Editing a nanobody against a DUF3795 protein

The starting design is a nanobody that sits against a mostly helical patch of a DUF3795 domain-containing protein from Erysipelotrichaceae. Every structure and binding outcome here comes from computation rather than experiment.

Starting nanobody: QVQLQESGGGLVQAGGSLRLSCAASGSTSSIKAMGWYRQAPGKQREFVAISEGDINIYAGSVKGRFTISRDNAKNTVYLQMNSLEPEDTAVYYCNVRAGREQYWGQGTQVTVSA

Target: MNEKDVIENVGRCGKICTFCKDAAFCRGCGSTSAECAKHLTREGCYQYHCSKQKGLAGCWECDDAPCDMDVFSKDNNIRYRAFVRFAKYEGVEELGKCVFQNMIHGIRYGEGKDYDQFDSEEKVVQLLTKHYLSDD

Backbone model:
């Protein structure tokens, strides 16, 4: 797994699909097959359909993101909201780089893991950017 | 219909500080975010900092040295720039996001001499 693999597998909602719990069989909603576990449920994924109808590559291109719909409004939504807000301004490439650099330093992405230990988006962004500007 | 007035640029020696201000006027009730971008000679415009809701986001190159703040009563955003380095030399542009529109200031020159 390399930095490019992380960057190229950011889902439309800002999820890092490379590290998703379903990654063994889920290609993410940005893949050619568009096979995201959430998208394929009976309830579906608001972020997938909304961003696709607006002609956006992902929610980070929407001025209203993070909105109050679906993954951005549910329990444990802080990581999702912080990640999409970061990508909105810094770009999805920089989001992926930050996550990759953090992984090298032992910071784990995933449900209930290191980014999910905070009660504010600001603290999530602080962790996200912890190794963004290495002196090396 | 938002109009922006920037101030606070200038010449400063390395290690010094400057404070930029940007006041928004006009149809300000729809302002979602206020922040700063910069463009150095021969380079693309790059993100510096943004204040949106309760969160501030900084470009990696300025994190820890620059602080963004807002006075919502005055519809004014500030950028406190500390520990300035020659590579911070650029034209700094205020950016305001209101509704589905983006508004840009005219730019203010910041020059950091060795």
């Amino acid at each position: 797994m390399n930095e490019k693999d992380v960057i190229e597998n950011v889902g439309r909602c800002g999820k890092i699909c490379t590290f998703c719990k379903d990654a063994a069989f889920c290609r993410g909603c940005g893949s050619t097959s568009a096979e995201c576990a959430k998208h394929l449920t009976r309830e579906g994924c608001y972020q997938y359909h909304c961003s696709k109808q607006k002609g956006l590559a992902g929610c980070w291109e929407c001025d209203d993101a993070p909105c109050d719909m679906d993954v951005f409004s549910k329990d444990n939504n802080i990581r999702y909201r912080a990640f999409v807000r970061f990508a909105k301004y810094e770009g999805v490439e920089e989001l992926g780089k930050c996550v990759f650099q953090n992984m090298i330093h032992g910071i784990r992405y995933g449900e209930g893991k290191d980014y999910d230990q905070f009660d504010s988006e600001e603290k999530v962004v602080q962790l996200l950017t912890k190794h963004y500007l290495s002196d090396d | 219909q938002v109009q922006l007035q920037e101030s606070g640029g200038g010449l400063v020696q390395a290690g010094g500080s400057l404070r930029l201000s940007c006041a928004a006027s006009g149809s300000t009730s729809s302002i979602k975010a206020m922040g700063w971008y910069r463009q150095a000679p021969g380079k693309q415009r790059e993100f510096v900092a943004i204040s949106e809701g309760d969160i501030n986001i900084y470009a990696g190159s300025v994190k820890g040295r620059f602080t963004i703040s807002r006075d919502n009563a005055k519809n004014t955003v500030y950028l406190q720039m500390n520990s300035l380095e020659p590579e911070d030399t650029a034209v700094y542009y205020c950016n305001v996001r209101a509704g589905r529109e983006q508004y840009w200031g005219q730019g203010t020159q910041v020059t950091v001499s060795a």

Numbering runs sequentially along each chain, without an antibody scheme. The binder's CDR2 loop supplies much of the interface. Its E52 forms salt bridges with target R85 and K88 and hydrogen-bonds to target Y89. Its I55 rests against target R85, E121 and E122, its I57 against target R85 and F86, and its A59 makes a backbone hydrogen bond to target E90. Binder F47, I50 and R97 gather around the ring of target Y89, while binder K32 pairs with target D64 and binder K63 reaches target T129. This design is the first reference, the running best against which candidates are compared.

What do I55L and A59L do to the binder?

Prediction: The modelled interaction gets weaker, with no reliable pose. Leucine is as hydrophobic as isoleucine but branches farther from the backbone, so it may fit less well between target R85, E121 and E122. The added bulk beside target E90 could also contribute.

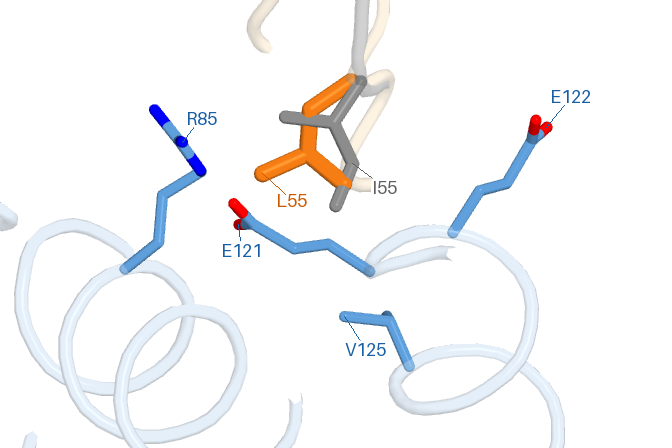
I55L is overlaid on the reference pose near target R85, E121 and E122, with the old side chain gray, the new one orange and target residues blue. Here and below, any dashes link polar atoms that lie close in one sampled model; the text goes by what most predictions agree on, which may be fewer bonds.

How does a candidate with D54S, I57N, A59R and G99S fare?

Prediction: The set is predicted to be deleterious, and its placement is uncertain. Binder D54 and G99 only graze the target in the reference, so likelier causes are a polar asparagine against target F86 or a long arginine where alanine sits by target E90.

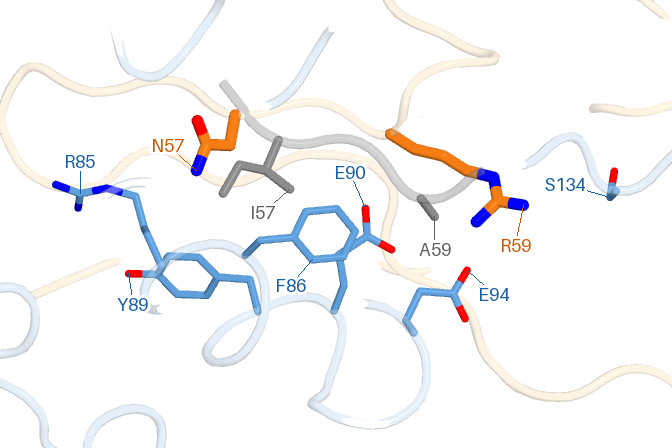
I57N and A59R appear with target R85, F86, Y89 and E90.

What follows from E52D with I55V?

Prediction: Predicted affinity decreases, and no dependable pose emerges. Each side chain loses a carbon, which could loosen either the salt bridges to target R85 and K88 or the neighbouring packing.

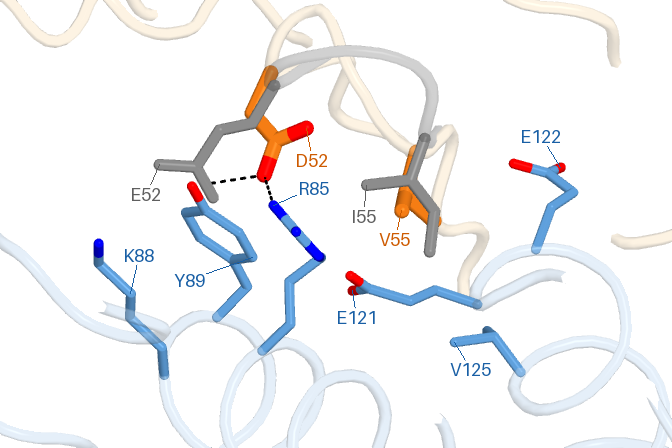
E52D and I55V are shown with target R85, K88, Y89 and E122.

What about E52D, G53K, I55L and R97K?

Prediction: Predicted binding is weaker, without a settled pose. Three edits alter residues touching target R85 or Y89, and G53K may bring an unwelcome positive charge toward that arginine. Their effects cannot be separated.

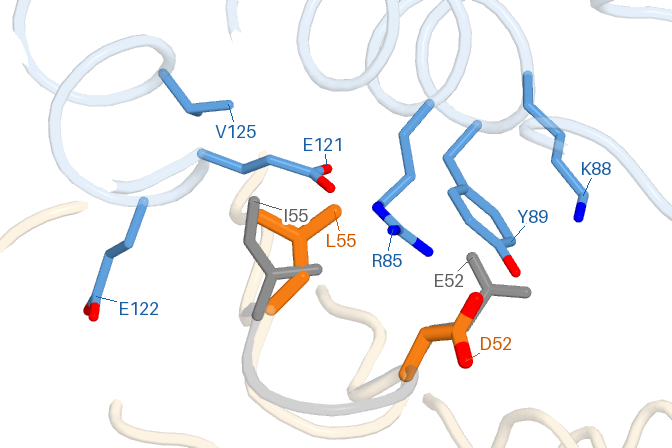
E52D and I55L are laid onto the reference pose by target R85, K88 and E122.

How do I57L, Y58W, R97L and G99R compare with the reference?

Prediction: The modelled interaction weakens, and the binder cannot be placed with confidence. Reshaping position 57 may disturb its fit against target R85 and F86, while R97L replaces a side chain that lies against target Y89.

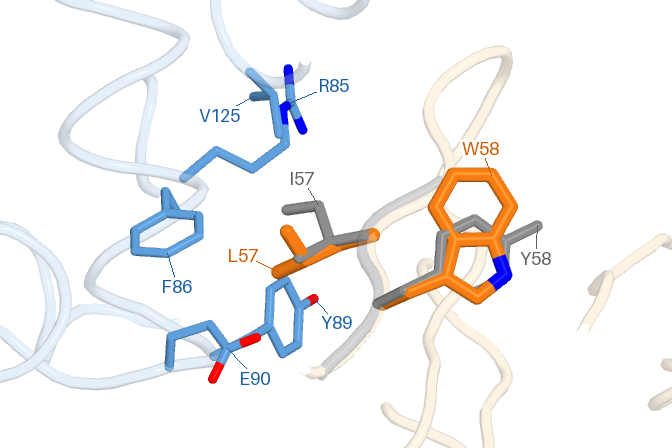
I57L and Y58W are overlaid on the reference pose near target R85, F86 and E90.

What happens with E52D, I55V, R97W and R100G?

Prediction: These edits are predicted to be deleterious, leaving the pose unresolved. The shortened CDR2 pair returns, and the CDR3 edits, including a large ring at a position facing target Y89, do not rescue it.

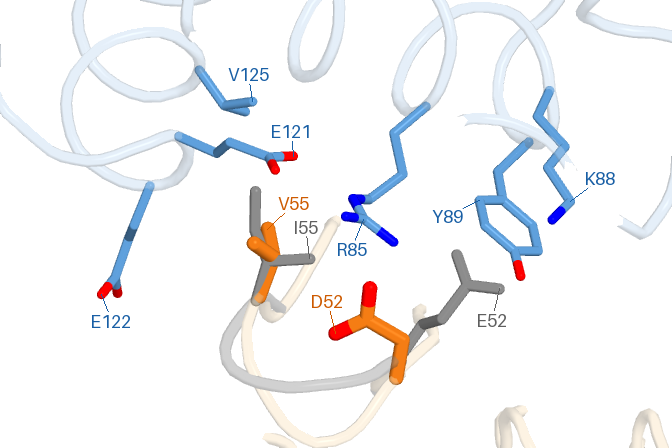
E52D and I55V are superposed on the reference pose beside target R85, Y89 and E122.

And E52D with I55F?

Prediction: Predicted binding is weaker, again with no trustworthy pose. A rigid aromatic ring may not suit the space isoleucine fills along target R85 and E122, although this pair alone cannot show which edit is responsible.

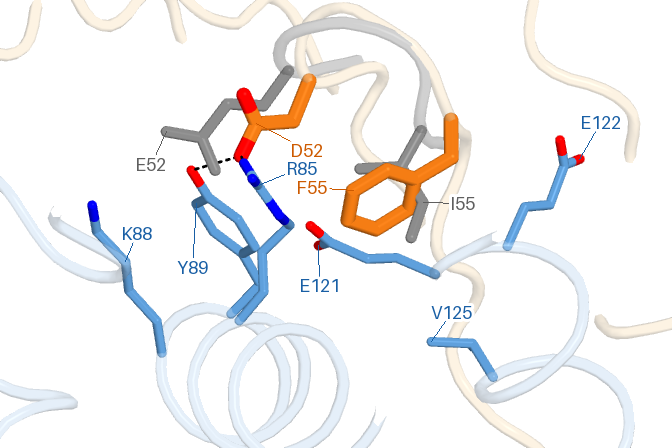
E52D and I55F appear with target R85, K88, E121 and E122.

What does E52D with Y58F give?

Prediction: Predicted affinity increases greatly, and this candidate becomes the reference. Binder D52 loses the bridge to target K88 but keeps its contacts with target R85 and Y89. Binder F58, like the tyrosine before it, only brushes target E90. Elsewhere, binder D54 gains a salt bridge to target R85, binder N56 a backbone hydrogen bond to target E122, and binder S61 packing against target Y132. The shorter acid may let the loop settle differently, though neither edit is tested alone. Each earlier E52D candidate also replaces binder I55, which casts suspicion on those replacements.

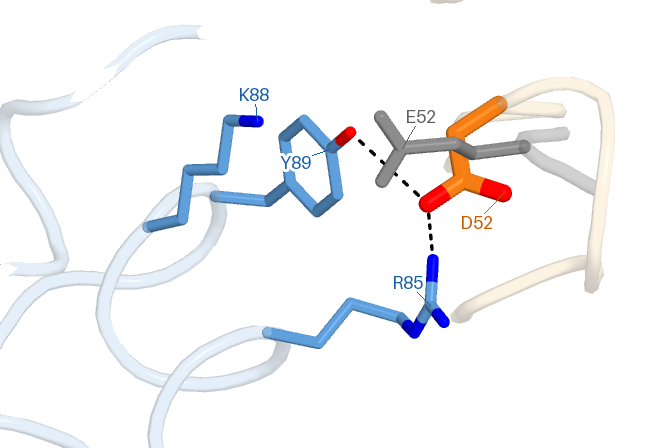
E52D is shown with target R85, K88 and Y89.

From this reference, what do I55L and G99H do?

Prediction: The modelled interaction gets much weaker, and the pose becomes uncertain. Binder G99 hardly meets target D63, whereas binder I55 lies against target R85 and E122, so losing the isoleucine's shape is the more plausible cause.

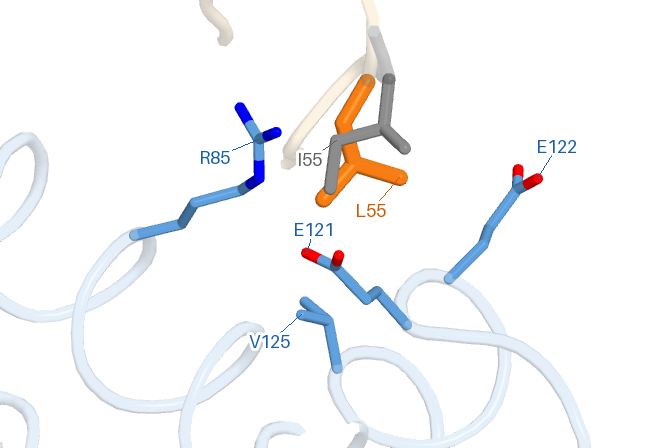
I55L appears with target R85, E121, E122 and V125.

How do G53E, N56L, F58Y and E101A fare together?

Prediction: They are predicted to be beneficial, and all four pass into the new reference. Binder E53 forms a salt bridge with target R85, where glycine has no steady contact. Binder L56 keeps the bond to target E122, which runs through the backbone. The restored Y58 touches the target only lightly, and position 101 makes no lasting contact before or after. Binder I57, A59 and K63 regain contacts with target F86, E90 and T129, respectively, while binder Y37, D54 and S61 lose theirs with target Y89, R85 and Y132. The new acid may be better placed than binder D54, but the gain belongs to the whole set.

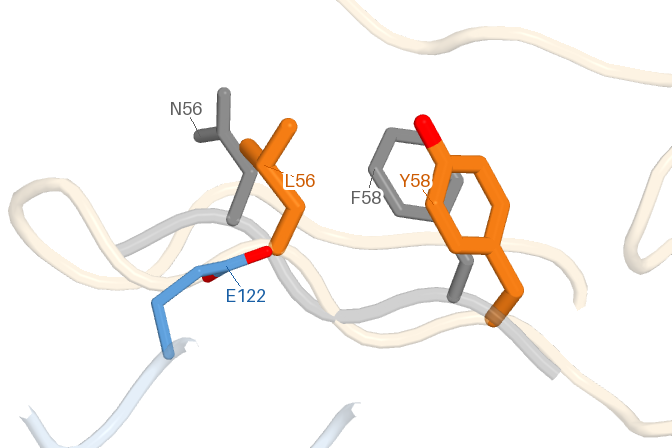
N56L and F58Y are shown with target E122.

What is the effect of K32R and R100G?

Prediction: The pair is predicted to be about neutral, so the reference stays. Binder K32 has no steady contact in this reference, whereas arginine hydrogen-bonds to the backbone of target D64, A65 and P66, while approaching the positive target R85 and K88. R100G removes both a salt bridge to target D64 and a like-charge encounter with target K54. Salt bridges to target K88 and D63 appear elsewhere as contacts with target E122 and T129 are lost, so gains and costs plausibly cancel.

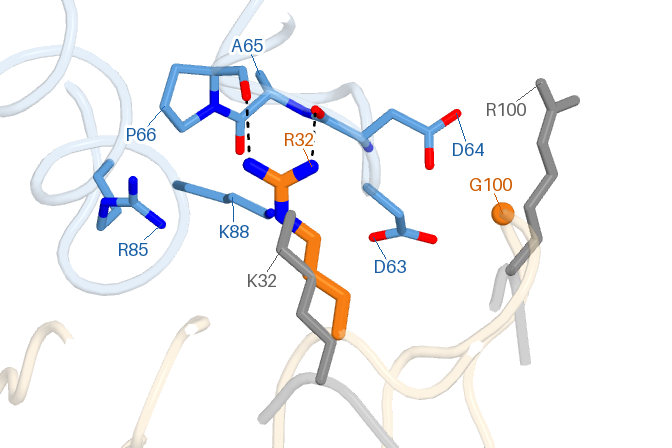
K32R and R100G appear with target D63, D64, A65, P66, R85 and K88.

What comes of A33L, D54W, I57A and R97N?

Prediction: Predicted affinity decreases sharply, with no clear pose. Alanine probably cannot fill the space binder I57 occupies against target R85, F86 and Y89. The edits at 33 and 97 also change that tyrosine's surroundings.

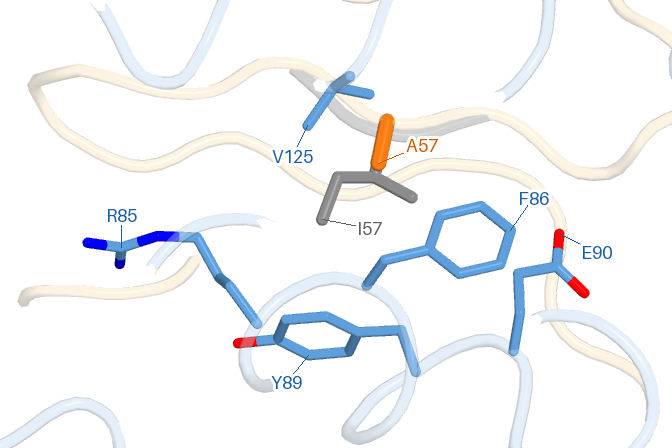
I57A is laid onto the reference pose by target R85, F86 and Y89.

How does the binder respond to I57Y, Y58R, A59E and R100G?

Prediction: Predicted binding is far weaker, and the pose shifts. Binder R58 gains a salt bridge to target E90, but binder Y57 loses the isoleucine's packing and binder E59 loses the backbone bond to that glutamate. Binder D52, E53 and I55 each give up a contact with target R85. The new bridge seems a poor exchange for this central cluster.

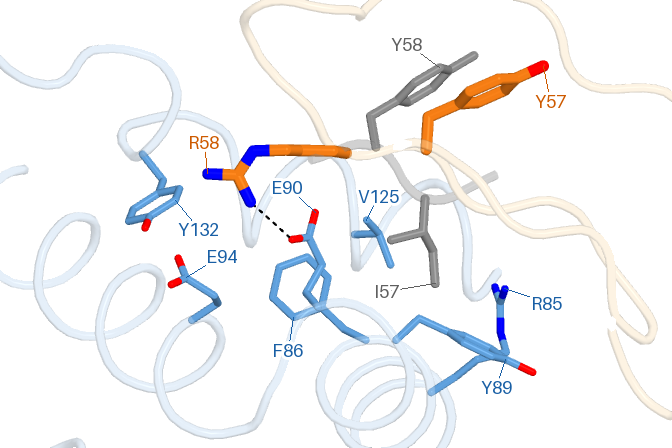
I57Y and Y58R are shown with target R85, F86, Y89 and E90.

What about E53N, L56V, I57N and Y58F?

Prediction: This candidate is predicted to be strongly deleterious and has no reliable placement. Uncharged asparagine at 53 cannot keep the salt bridge to target R85, and at 57 it probably suits the rings of target F86 and Y89 poorly.

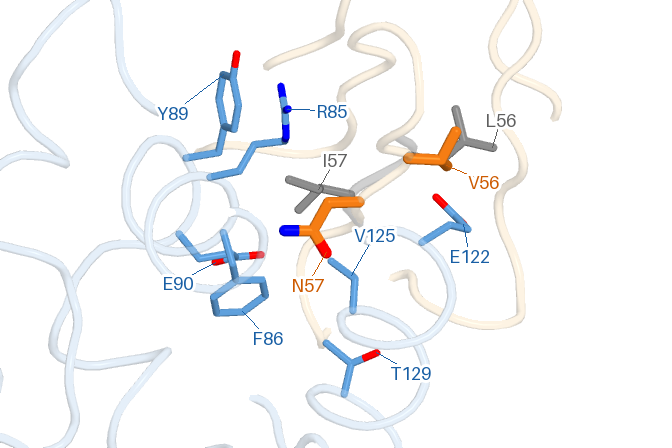
I57N and L56V are overlaid on the reference pose near target F86, Y89 and E122.

Where do A33I, D52E, D54E and Y58K lead?

Prediction: The modelled interaction is much weaker, and no pose is well supported. Lengthening binder D52 may upset its contacts with target R85 and Y89. Yet glutamate fits there in the starting design, so the other edits, such as added bulk at 33, may matter as much.

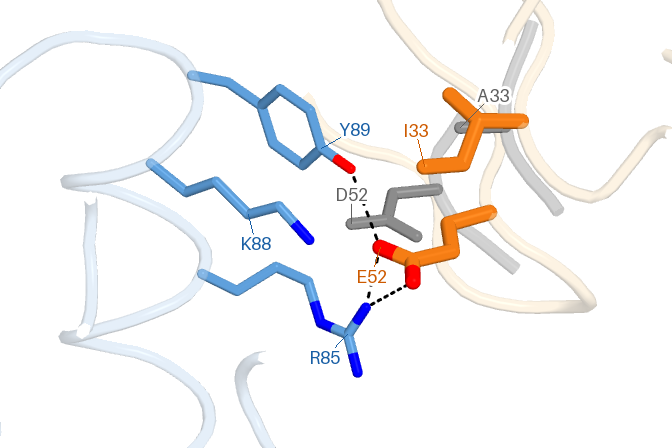
D52E and A33I appear with target R85, K88 and Y89.

What do I50L and I55N change?

Prediction: Predicted affinity falls steeply, leaving the placement in doubt. I50L reshapes a contact with target Y89, and I55N makes a packing residue polar. Although target R85, E121 and E122 are charged, their hydrocarbon stems may favor a nonpolar neighbour.

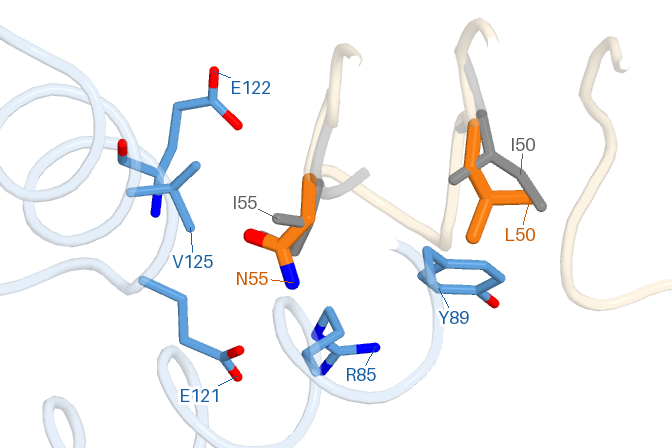
I55N and I50L are superposed on the reference pose beside target R85, Y89 and E122.

How do L56F and I57R compare with the reference?

Prediction: Predicted binding is far weaker, without a convincing pose. Position 56 bonds through the backbone, so I57R is the likelier cause, since it replaces hydrophobic packing with a positive charge next to target R85.

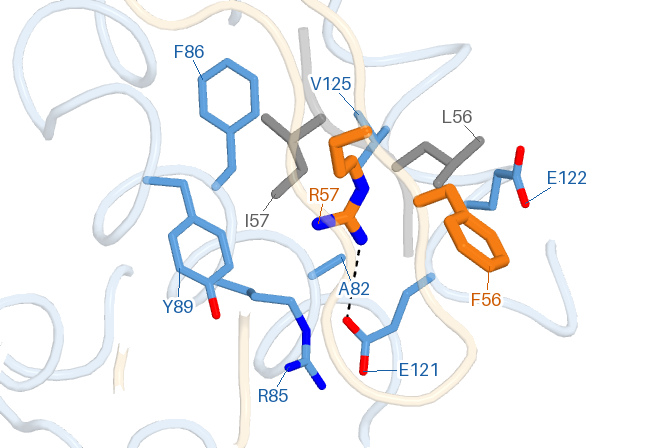
I57R and L56F are shown with target R85, F86, Y89 and E122.

What happens with L56Y, I57W, A59K and R100P?

Prediction: The edits are predicted to be strongly deleterious, and the binder moves. Its W57 lies against target R85, F86, Y89 and V125 and hydrogen-bonds to target E90. However, binder D52 and E53 both lose their salt bridges to target R85, with the aspartate turning to target K88. The backbone bonds at binder positions 56 and 59 also go, as does the bridge to target D64. Broad contact by one residue apparently cannot replace that network.

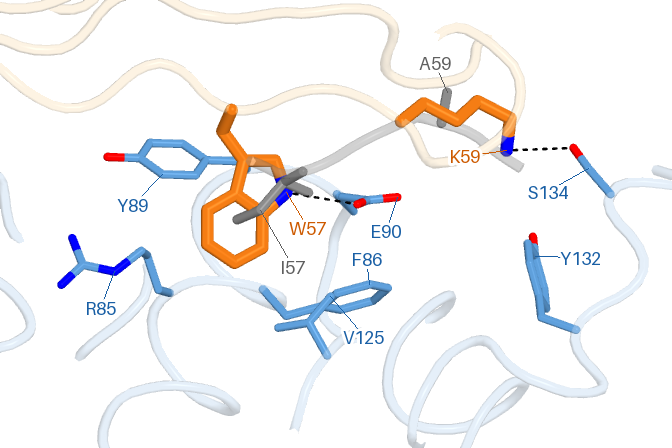
I57W and A59K appear with target R85, F86, Y89, E90 and V125.

The best design overall carries E52D, G53E, N56L and E101A. Its predicted binding is far stronger than that of the start, and its interface is modelled with moderate confidence.

Final nanobody: QVQLQESGGGLVQAGGSLRLSCAASGSTSSIKAMGWYRQAPGKQREFVAISDEDILIYAGSVKGRFTISRDNAKNTVYLQMNSLEPEDTAVYYCNVRAGRAQYWGQGTQVTVSA

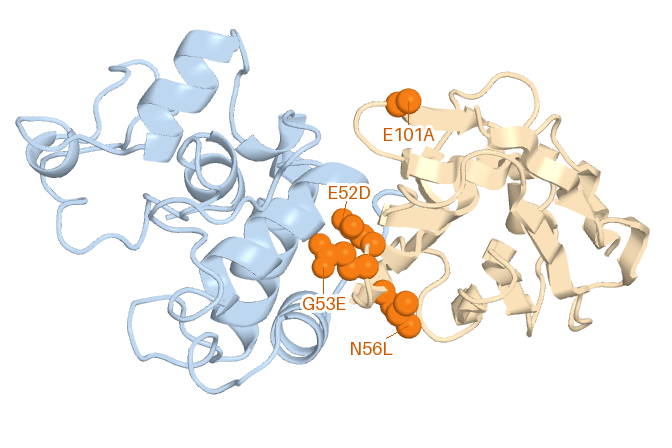
The whole final complex shows the target in pale blue, the binder in pale orange and the side chains that differ from the start as orange spheres.

The predictions favor a binder organized around target R85 and Y89. That means aspartate at binder position 52 and glutamate at 53 to pair with the arginine, isoleucines at 55 and 57 to pack alongside it, and binder F47, I50 and R97 around the tyrosine. The favored pose also keeps backbone bonds from binder L56 and A59 to target E122 and E90.

The predictions argue against replacing either CDR2 isoleucine at 55 or 57, even with leucine, enlarging binder A59, or trading the salt bridges to target R85 for contacts elsewhere. Because every candidate combines edits, these preferences for single positions remain inferences.